Minibinder design against a bacterial phosphoesterase

The site on this bacterial phosphoesterase posed a mixed chemical problem. It offered a β-strand with backbone groups free to hydrogen-bond, but the nonpolar side chains around that strand were interspersed with arginines and lysines. A binder had to cover greasy surface while accommodating the charges beside it.

Target sequence: MKSIGVLSDTHGYLDERIFDHFANCDEIWHAGDIGSVEIIGQLQAFKPTRIVYGNIDTPQVRALTHENLHFEVEGFRVWITHIGGAPPRYNPQVMPVLKSNTPDIFVCGHSHILRVIRDKALNNMLYINPGAAGREGFHKFRTLLRFNLHEGLISQMEAIELGKRGVVYND

Starting 79-residue minibinder: GINATIRRIYFKDEEGNNILAVLIILKEEVKGNLEPYIEQLVFNLDESGLTKEEIDKIIEERYQEMLKEFKEFVEEAKQ

Co-folded model of the target and the binder:
């Protein structure tokens, strides 16, 4: 069993509550737009990490990370990249690879929009965008994801909201 | 059974546009082992040209599509 913490789009701001929420995770996945070398160091000192860079990241950040990560964990084939798009309209550079070599789990960021869904057209691939964890752009609704992987099963997936803002509005 | 949460959050983006974010979360409460479906919809209220009624219809239609898809997922997972 591996407990996974997933975040993205920190944009130079790492909320301290992330360490509490991910305290029992075995590893951390960061889907890009990290924003500083300091954040990479903080995450690596905290837990084993898998980090891709995003479109706002400097050459220094890119040198310490990857554009794409493909790996296997607990029976899952995983692909992490920053600009993936979203079903049904994936990034044109990503879509041919998704069709020809479909992972079990595809993780991306960039849009700052939290989404977890299965894509039936891609063999029920699990699409994950953890939303944005930082304060820039759409940062007012900041999120993390946490879940367990065990021998081809996913369990205990939770969306965690950091620093809620705005008003919940019912008609 | 299925637990459904729909939240509406209004705010301004960095350019001063009025934004509505809608968070839809579908969970299966009995087993706790099924991943939820989570979807965020985002509307730029100043630039979209959509009325409140049109936005409400989009939200409801997407919610119903998600609910159908999630029910199918839950049913398949019971096999």
């Amino acid at each position: 069993m591996k407990s996974i913490g997933v975040l993205s789009d920190t944009h130079g701001y790492l909320d301290e509550r992330i360490f509490d929420h991910f305290a029992n995770c075995d590893e951390i996945w960061h889907a890009g737009d990290i924003g500083s070398v300091e954040i990479i160091g903080q995450l690596q000192a905290f837990k084993p990490t898998r980090i891709v860079y995003g479109n706002i990241d400097t050459p220094q950040v890119r040198a310490l990370t990857h554009e794409n990560l493909h790996f296997e964990v607990e029976g899952f084939r995983v692909w992490i990249t920053h600009i993936g798009g979203a079903p049904p309209r994936y990034n044109p550079q990503v879509m041919p690879v998704l069709k020809s070599n479909t992972p079990d789990i595809f993780v991306c960021g960039h849009s700052h929009i939290l989404r977890v869904i299965r894509d039936k057209a891609l063999n029920n691939m699990l699409y994950i965008n953890p939303g944005a964890a930082g304060r820039e752009g759409f940062h007012k609704f900041r999120t993390l994801l946490r879940f367990n992987l065990h021998e081809g099963l996913i369990s205990q997936m939770e969306a965690i909201e950091l620093g809620k803002r705005g008003v919940v509005y019912n008609d | 059974g299925i637990n459904a949460t729909i939240r509406r959050i209004y705010f301004k983006d960095e350019e001063g546009n009025n934004i509505l974010a809608v968070l839809i979360i579908l969970k299966e409460e009995v087993k706790g082992n099924l991943e939820p479906y989570i979807e965020q919809l985002v509307f730029n209220l100043d630039e979209s040209g959509l009325t409140k009624e049109e936005i409400d219809k989009i939200i409801e239609e997407r919610y119903q599509e998600m609910l159908k898809e999630f029910k199918e997922f839950v049913e398949e997972a019971k096999q």

At the start, the binder's third strand ran along target Leu114 to Arg118, with its other strands and a helix adding contacts nearby. All structures and binding outcomes here came from a computer model, and none was measured. Each round mutated the parent sequence, meaning the best design up to that point.

Round 1. Glu69Met replaced a glutamate on the binder's helix that only grazed target Ile117. The mutation was predicted to improve binding and was carried forward. Met69 rested against Ile117, and binder Gln40 gained packing with target Leu114. A flexible nonpolar side chain probably suited the isoleucine better than a carboxylate, which is costly to remove from water.

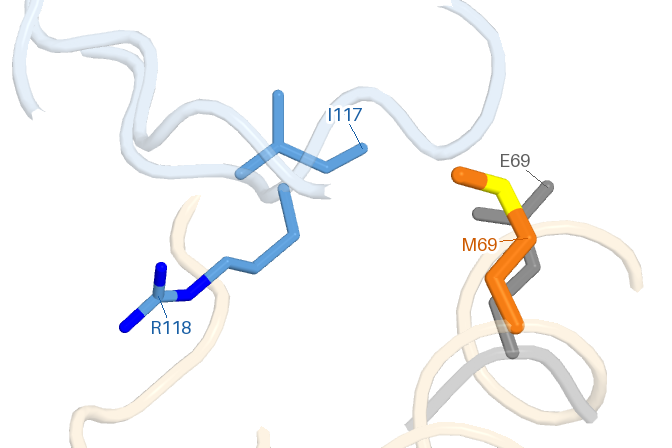
Glu69Met beside target Ile117 and Arg118, with the old side chain in gray, the new one in orange and target residues in blue. Only one of the repeated predictions is pictured each time, with dashes for its possible hydrogen bonds; the text counts only contacts that most of the models share.

Round 2. Glu29Val and Gln40Ser were made together. Glu29, on the second strand, had no consistent target contact, while Gln40, on the third, touched target Ile113, Leu114 and Phe141 and hydrogen-bonded to the Leu114 backbone. The pair ranked better and entered the parent sequence. Val29 also lacked a lasting contact, and Ser40 kept the hydrogen bonds and the Phe141 contact while giving up the other packing. A small polar residue apparently sufficed for strand pairing, although the gain could not be assigned to either mutation.

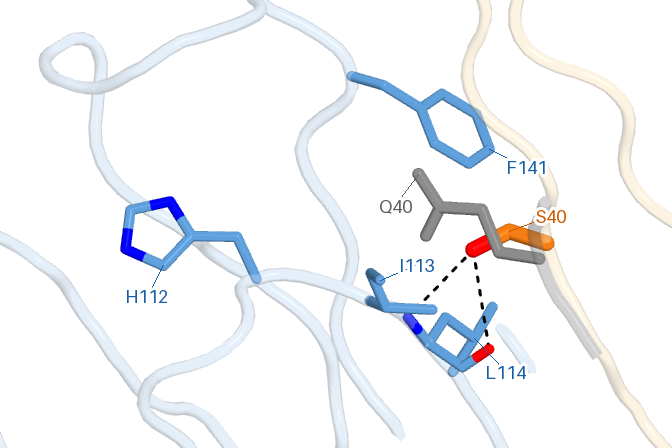
Gln40Ser with target His112, Ile113, Leu114 and Phe141.

Round 3. Glu14Gly removed a loop side chain that lay against target Lys140, and Asn33Met changed a third-strand residue that brushed target Ile154 and Ser155. This variant was predicted to bind worse and was dropped. Gly14 hardly reached Lys140, and Met33 remained as peripheral as the asparagine. Losing an acid beside a lysine may have mattered, but the two effects were not separated.

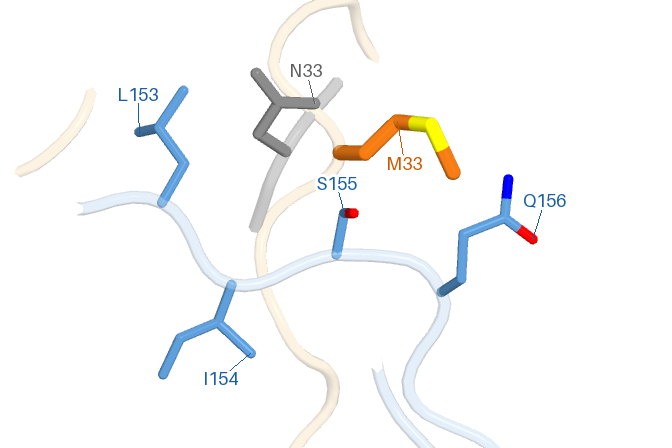
Asn33Met near target Leu153, Ile154, Ser155 and Gln156.

Round 4. Arg8Thr altered a first-strand residue whose backbone bonded to that of target Asn170, and Arg62Gln neutralized a helix charge close to target Arg115. Together they ranked far worse than the parent sequence. The binder could no longer be placed reliably on the target, leaving no contacts to explain why. Any relief of charge repulsion was apparently outweighed.

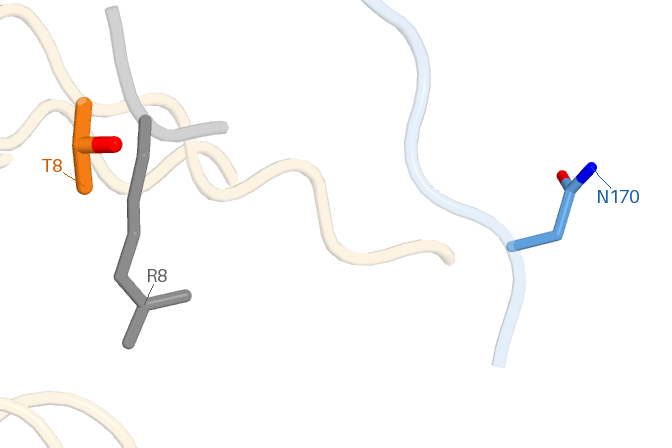
Arg8Thr next to target Asn170.

Round 5. Ile6Val shortened a first-strand residue with no regular partner on the target. Predicted binding was essentially unchanged, and Ile6 was retained. Val6 likewise stayed out of the interface. Binder Tyr10 and Val42 lost their respective contacts with target Asn170 and His139, suggesting that those contacts contributed little.

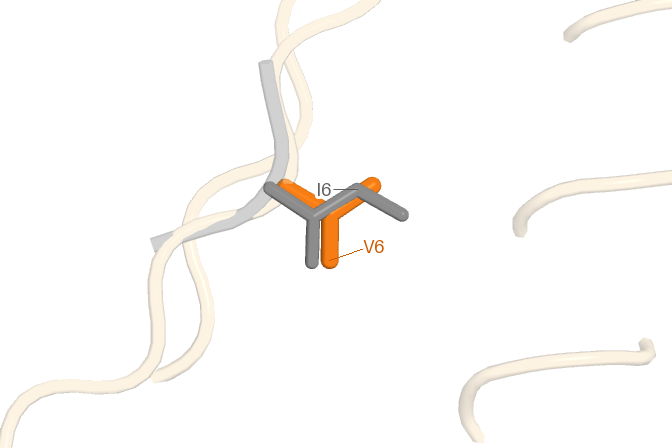
Ile6Val, with no target residue near enough to be drawn.

Round 6. Leu23Gln put an amide on the second strand, where leucine had lightly touched target Leu114 and Phe141. It was predicted to impair binding severely and was discarded. No dependable bound arrangement emerged. Despite its light contact, the leucine may have filled a nonpolar space, at the interface or within the binder's fold, where a polar group would lack partners.

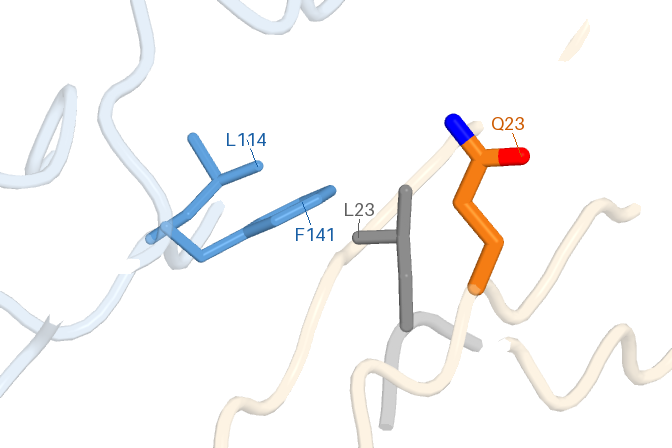
Leu23Gln with target Leu114 and Phe141.

Round 7. Tyr10Ile and Phe11Asp changed neighbors on the first strand. Tyr10 had paired with the backbone of target Val168 and touched Asn170, while Phe11 had lain against target Lys140, Phe141 and Val167. The combination was expected to hurt and was not kept. Ile10 paired with target Val167 instead and touched Tyr169, and Asp11 met target His139 and Arg165. Loss of aromatic packing around Phe141 was a plausible cause, though neither mutation was tested alone.

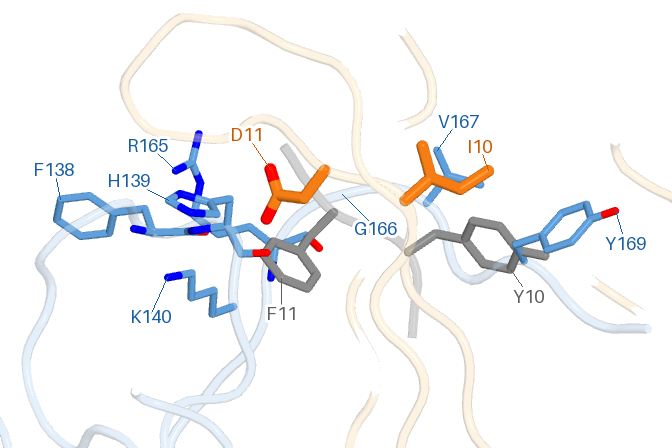
Tyr10Ile and Phe11Asp among target residues including His139, Lys140, Arg165, Val167 and Tyr169.

Round 8. Glu14Leu made the loop residue beside target Lys140 nonpolar. The design ranked worse, so the glutamate stayed. Leu14 lay against target Glu136 rather than Lys140, consistent with a negative charge having helped hold the loop near the lysine.

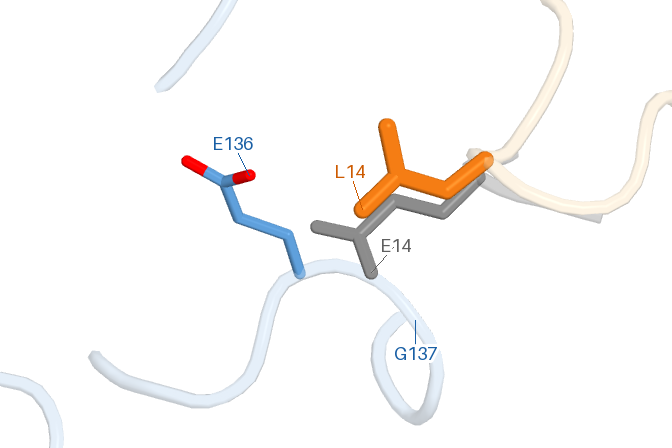
Glu14Leu near target Glu136 and Gly137, with the old binder superimposed on the new pose.

Round 9. Phe73Arg replaced a ring on the helix that leaned on target Arg118. The variant was predicted to bind worse and was set aside. Arg73 still touched Arg118 but brought two positive charges together. That repulsion likely made it a poorer partner than an aromatic ring, whose face can attract a cation.

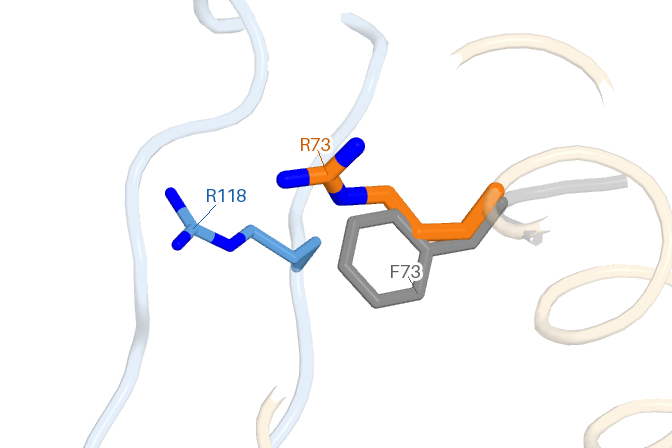
Phe73Arg beside target Arg118.

Round 10. Glu14Gln exchanged the acid contacting target Lys140 for an amide of similar size. It ranked far worse and was rejected, with no reliable placement of the binder. Every replacement tried here removed the negative charge, which pointed to that charge being useful. The contacts did not explain why the most conservative one fared worst.

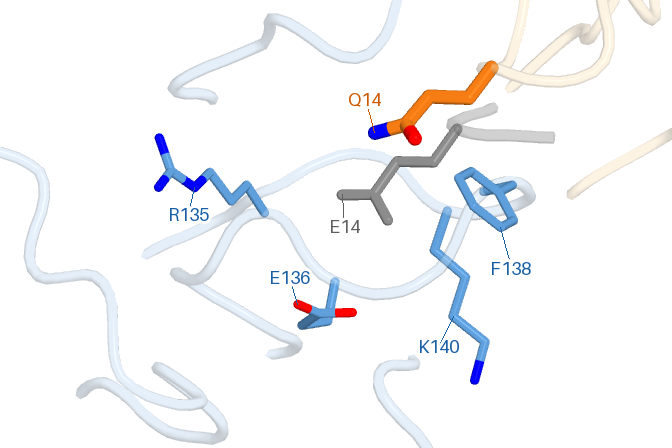
Glu14Gln with target Arg135, Glu136, Phe138 and Lys140.

Round 11. Leu23Asp introduced a charge where leucine had skimmed target Leu114 and Phe141. This was expected to hurt greatly, and the parent sequence stood. As with glutamine, the bound geometry was uncertain, reinforcing the inference that this position needed a nonpolar side chain.

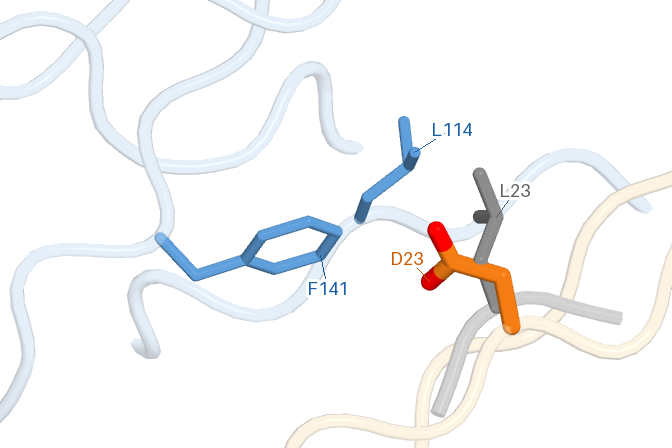
Leu23Asp near target Leu114 and Phe141, with the variant superimposed on the earlier design's pose.

Round 12. Tyr10Ile was combined with Ile19Gln. Tyr10 had contacted target Val168 and Asn170, whereas Ile19, on the second strand, had no persistent contact in the parent sequence. The variant ranked about the same and was not adopted. Ile10 again bonded to the backbone of target Val167 and touched Tyr169, while Gln19 found no steady partner. This tolerance made Phe11Asp the likelier source of the loss in round 7.

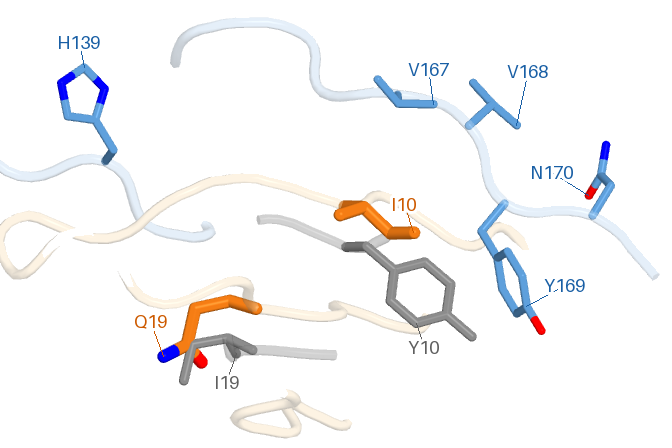
Tyr10Ile and Ile19Gln with target His139 and Val167 to Asn170.

Round 13. Pro36Val changed a third-strand proline that sat against target Met157. It was predicted to bind far better and became the parent sequence. Val36 kept the Met157 contact, and the binder shifted on the target. Binder Lys27 gained a hydrogen bond to the Met157 backbone, Ile9 reached target Glu161 and Asn33 reached target Leu153, while Tyr10 left target Asn170 and Met69 left target Ile117. Valine favors β-structure and has the backbone NH that proline lacks, so a more regular strand may have allowed a better fit.

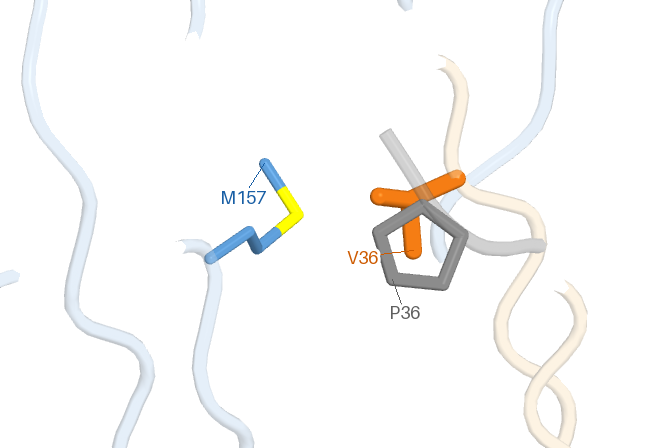
Pro36Val beside target Met157.

Round 14. Asn33Lys and Val42Tyr altered opposite ends of the third strand. Asn33 had touched target Leu153 and hydrogen-bonded to the Ile154 backbone, and Val42 had touched target His139. The pair was predicted to impair binding sharply and was dropped. Lys33 kept the Leu153 contact without the hydrogen bond, Tyr42 lay on target Phe141, and binder Tyr37 lost its packing against target Arg118. The missing bond, the added bulk or both could have been responsible.

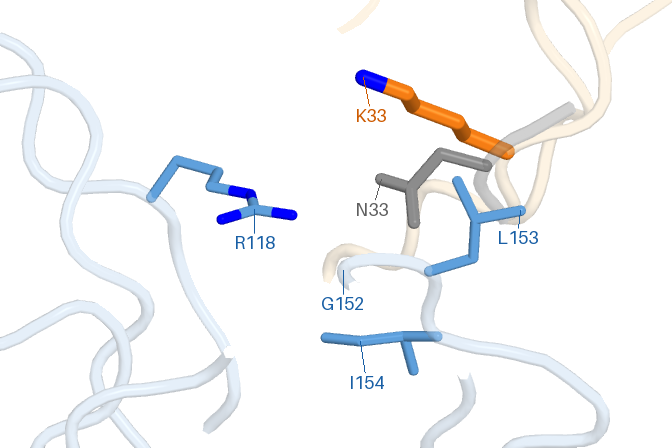
Asn33Lys with target Arg118, Gly152, Leu153 and Ile154.

Round 15. Leu23Ala shrank a residue that by then rested on target Leu114, while Ile38Trp enlarged a third-strand residue that touched target Leu114 and Val116 and paired with the Val116 backbone. The variant ranked far worse and was discarded. It gave no trustworthy complex. A bulky indole may have been unable to replace two fitted aliphatic side chains, although each mutation's share was unknown.

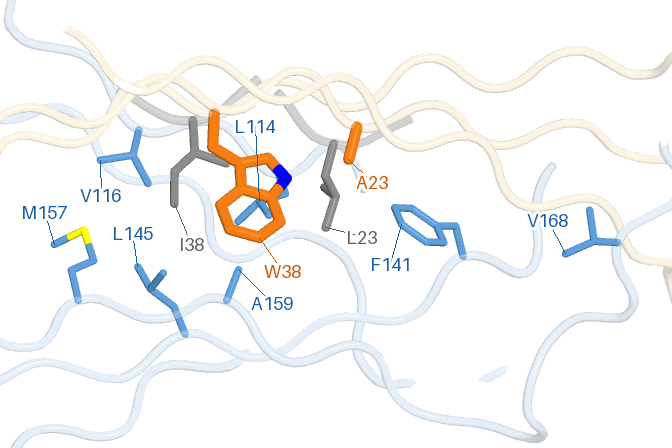
Leu23Ala and Ile38Trp among target residues including Leu114, Val116, Phe141 and Met157.

Round 16. Leu23Pro replaced the same leucine on target Leu114, and Glu39Lys reversed a third-strand charge that formed a salt bridge with target Arg115. They were expected to hurt badly and were not kept. The binder's position was unresolved. Proline could have disrupted the second strand and lysine could have repelled Arg115, and either might have been enough.

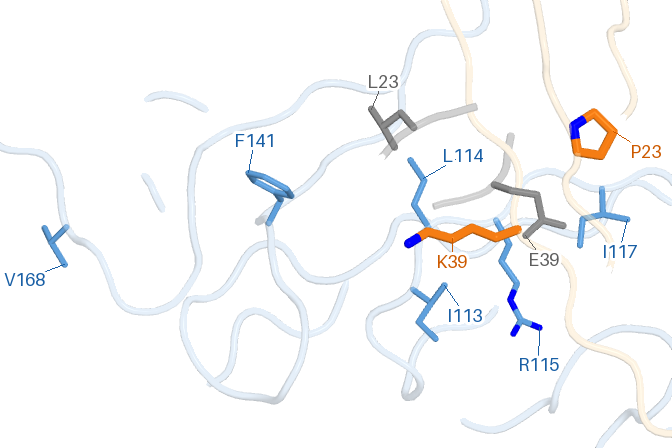
Leu23Pro and Glu39Lys with target residues including Leu114, Arg115 and Phe141.

The best design overall came from round 13 and carried Glu29Val, Pro36Val, Gln40Ser and Glu69Met. It ranked far better than the starting design, and its interface was predicted with confidence.

Final sequence: GINATIRRIYFKDEEGNNILAVLIILKEVVKGNLEVYIESLVFNLDESGLTKEEIDKIIEERYQEMLKMFKEFVEEAKQ

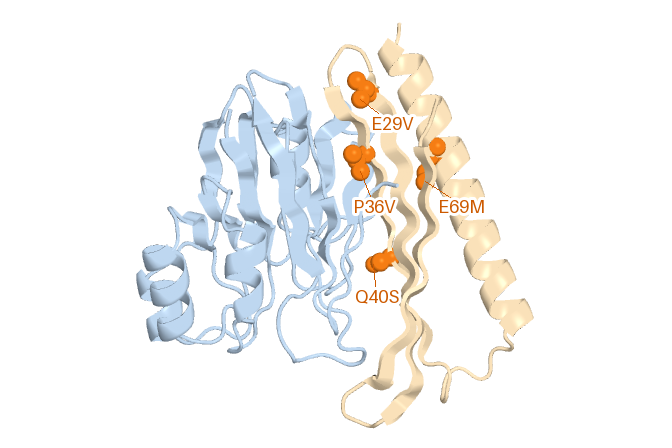
The final complex, with the target in pale blue, the binder in pale orange and side chains that differ from the start as orange spheres.

The predictions favored a binder built around a regular strand, with backbone hydrogen bonds from binder Leu34, Ile38 and Ser40 to target Ile154, Val116 and Leu114, respectively. Valine was much preferred to proline at binder position 36, and serine was sufficient at 40. Nonpolar side chains covered the adjoining surface, with binder Leu23 and Ile38 on target Leu114, Ile9 and Phe11 on target Phe141, and Val36 on target Met157. Methionine at binder position 69 helped when introduced, although its target contact did not persist.

Around this center, the favored design met the target's positive charges with acids or aromatic rings: binder Glu14 with Lys140, Glu39 with Arg115, Glu76 with Lys120, and Glu35 and Phe73 with Arg118. Single mutations argued against a polar residue at binder position 23, removal of the acid at 14 and a positive charge at 73. Paired mutations suggested, less firmly, preserving the ring at 11, the moderate bulk at 38 and the acid at 39.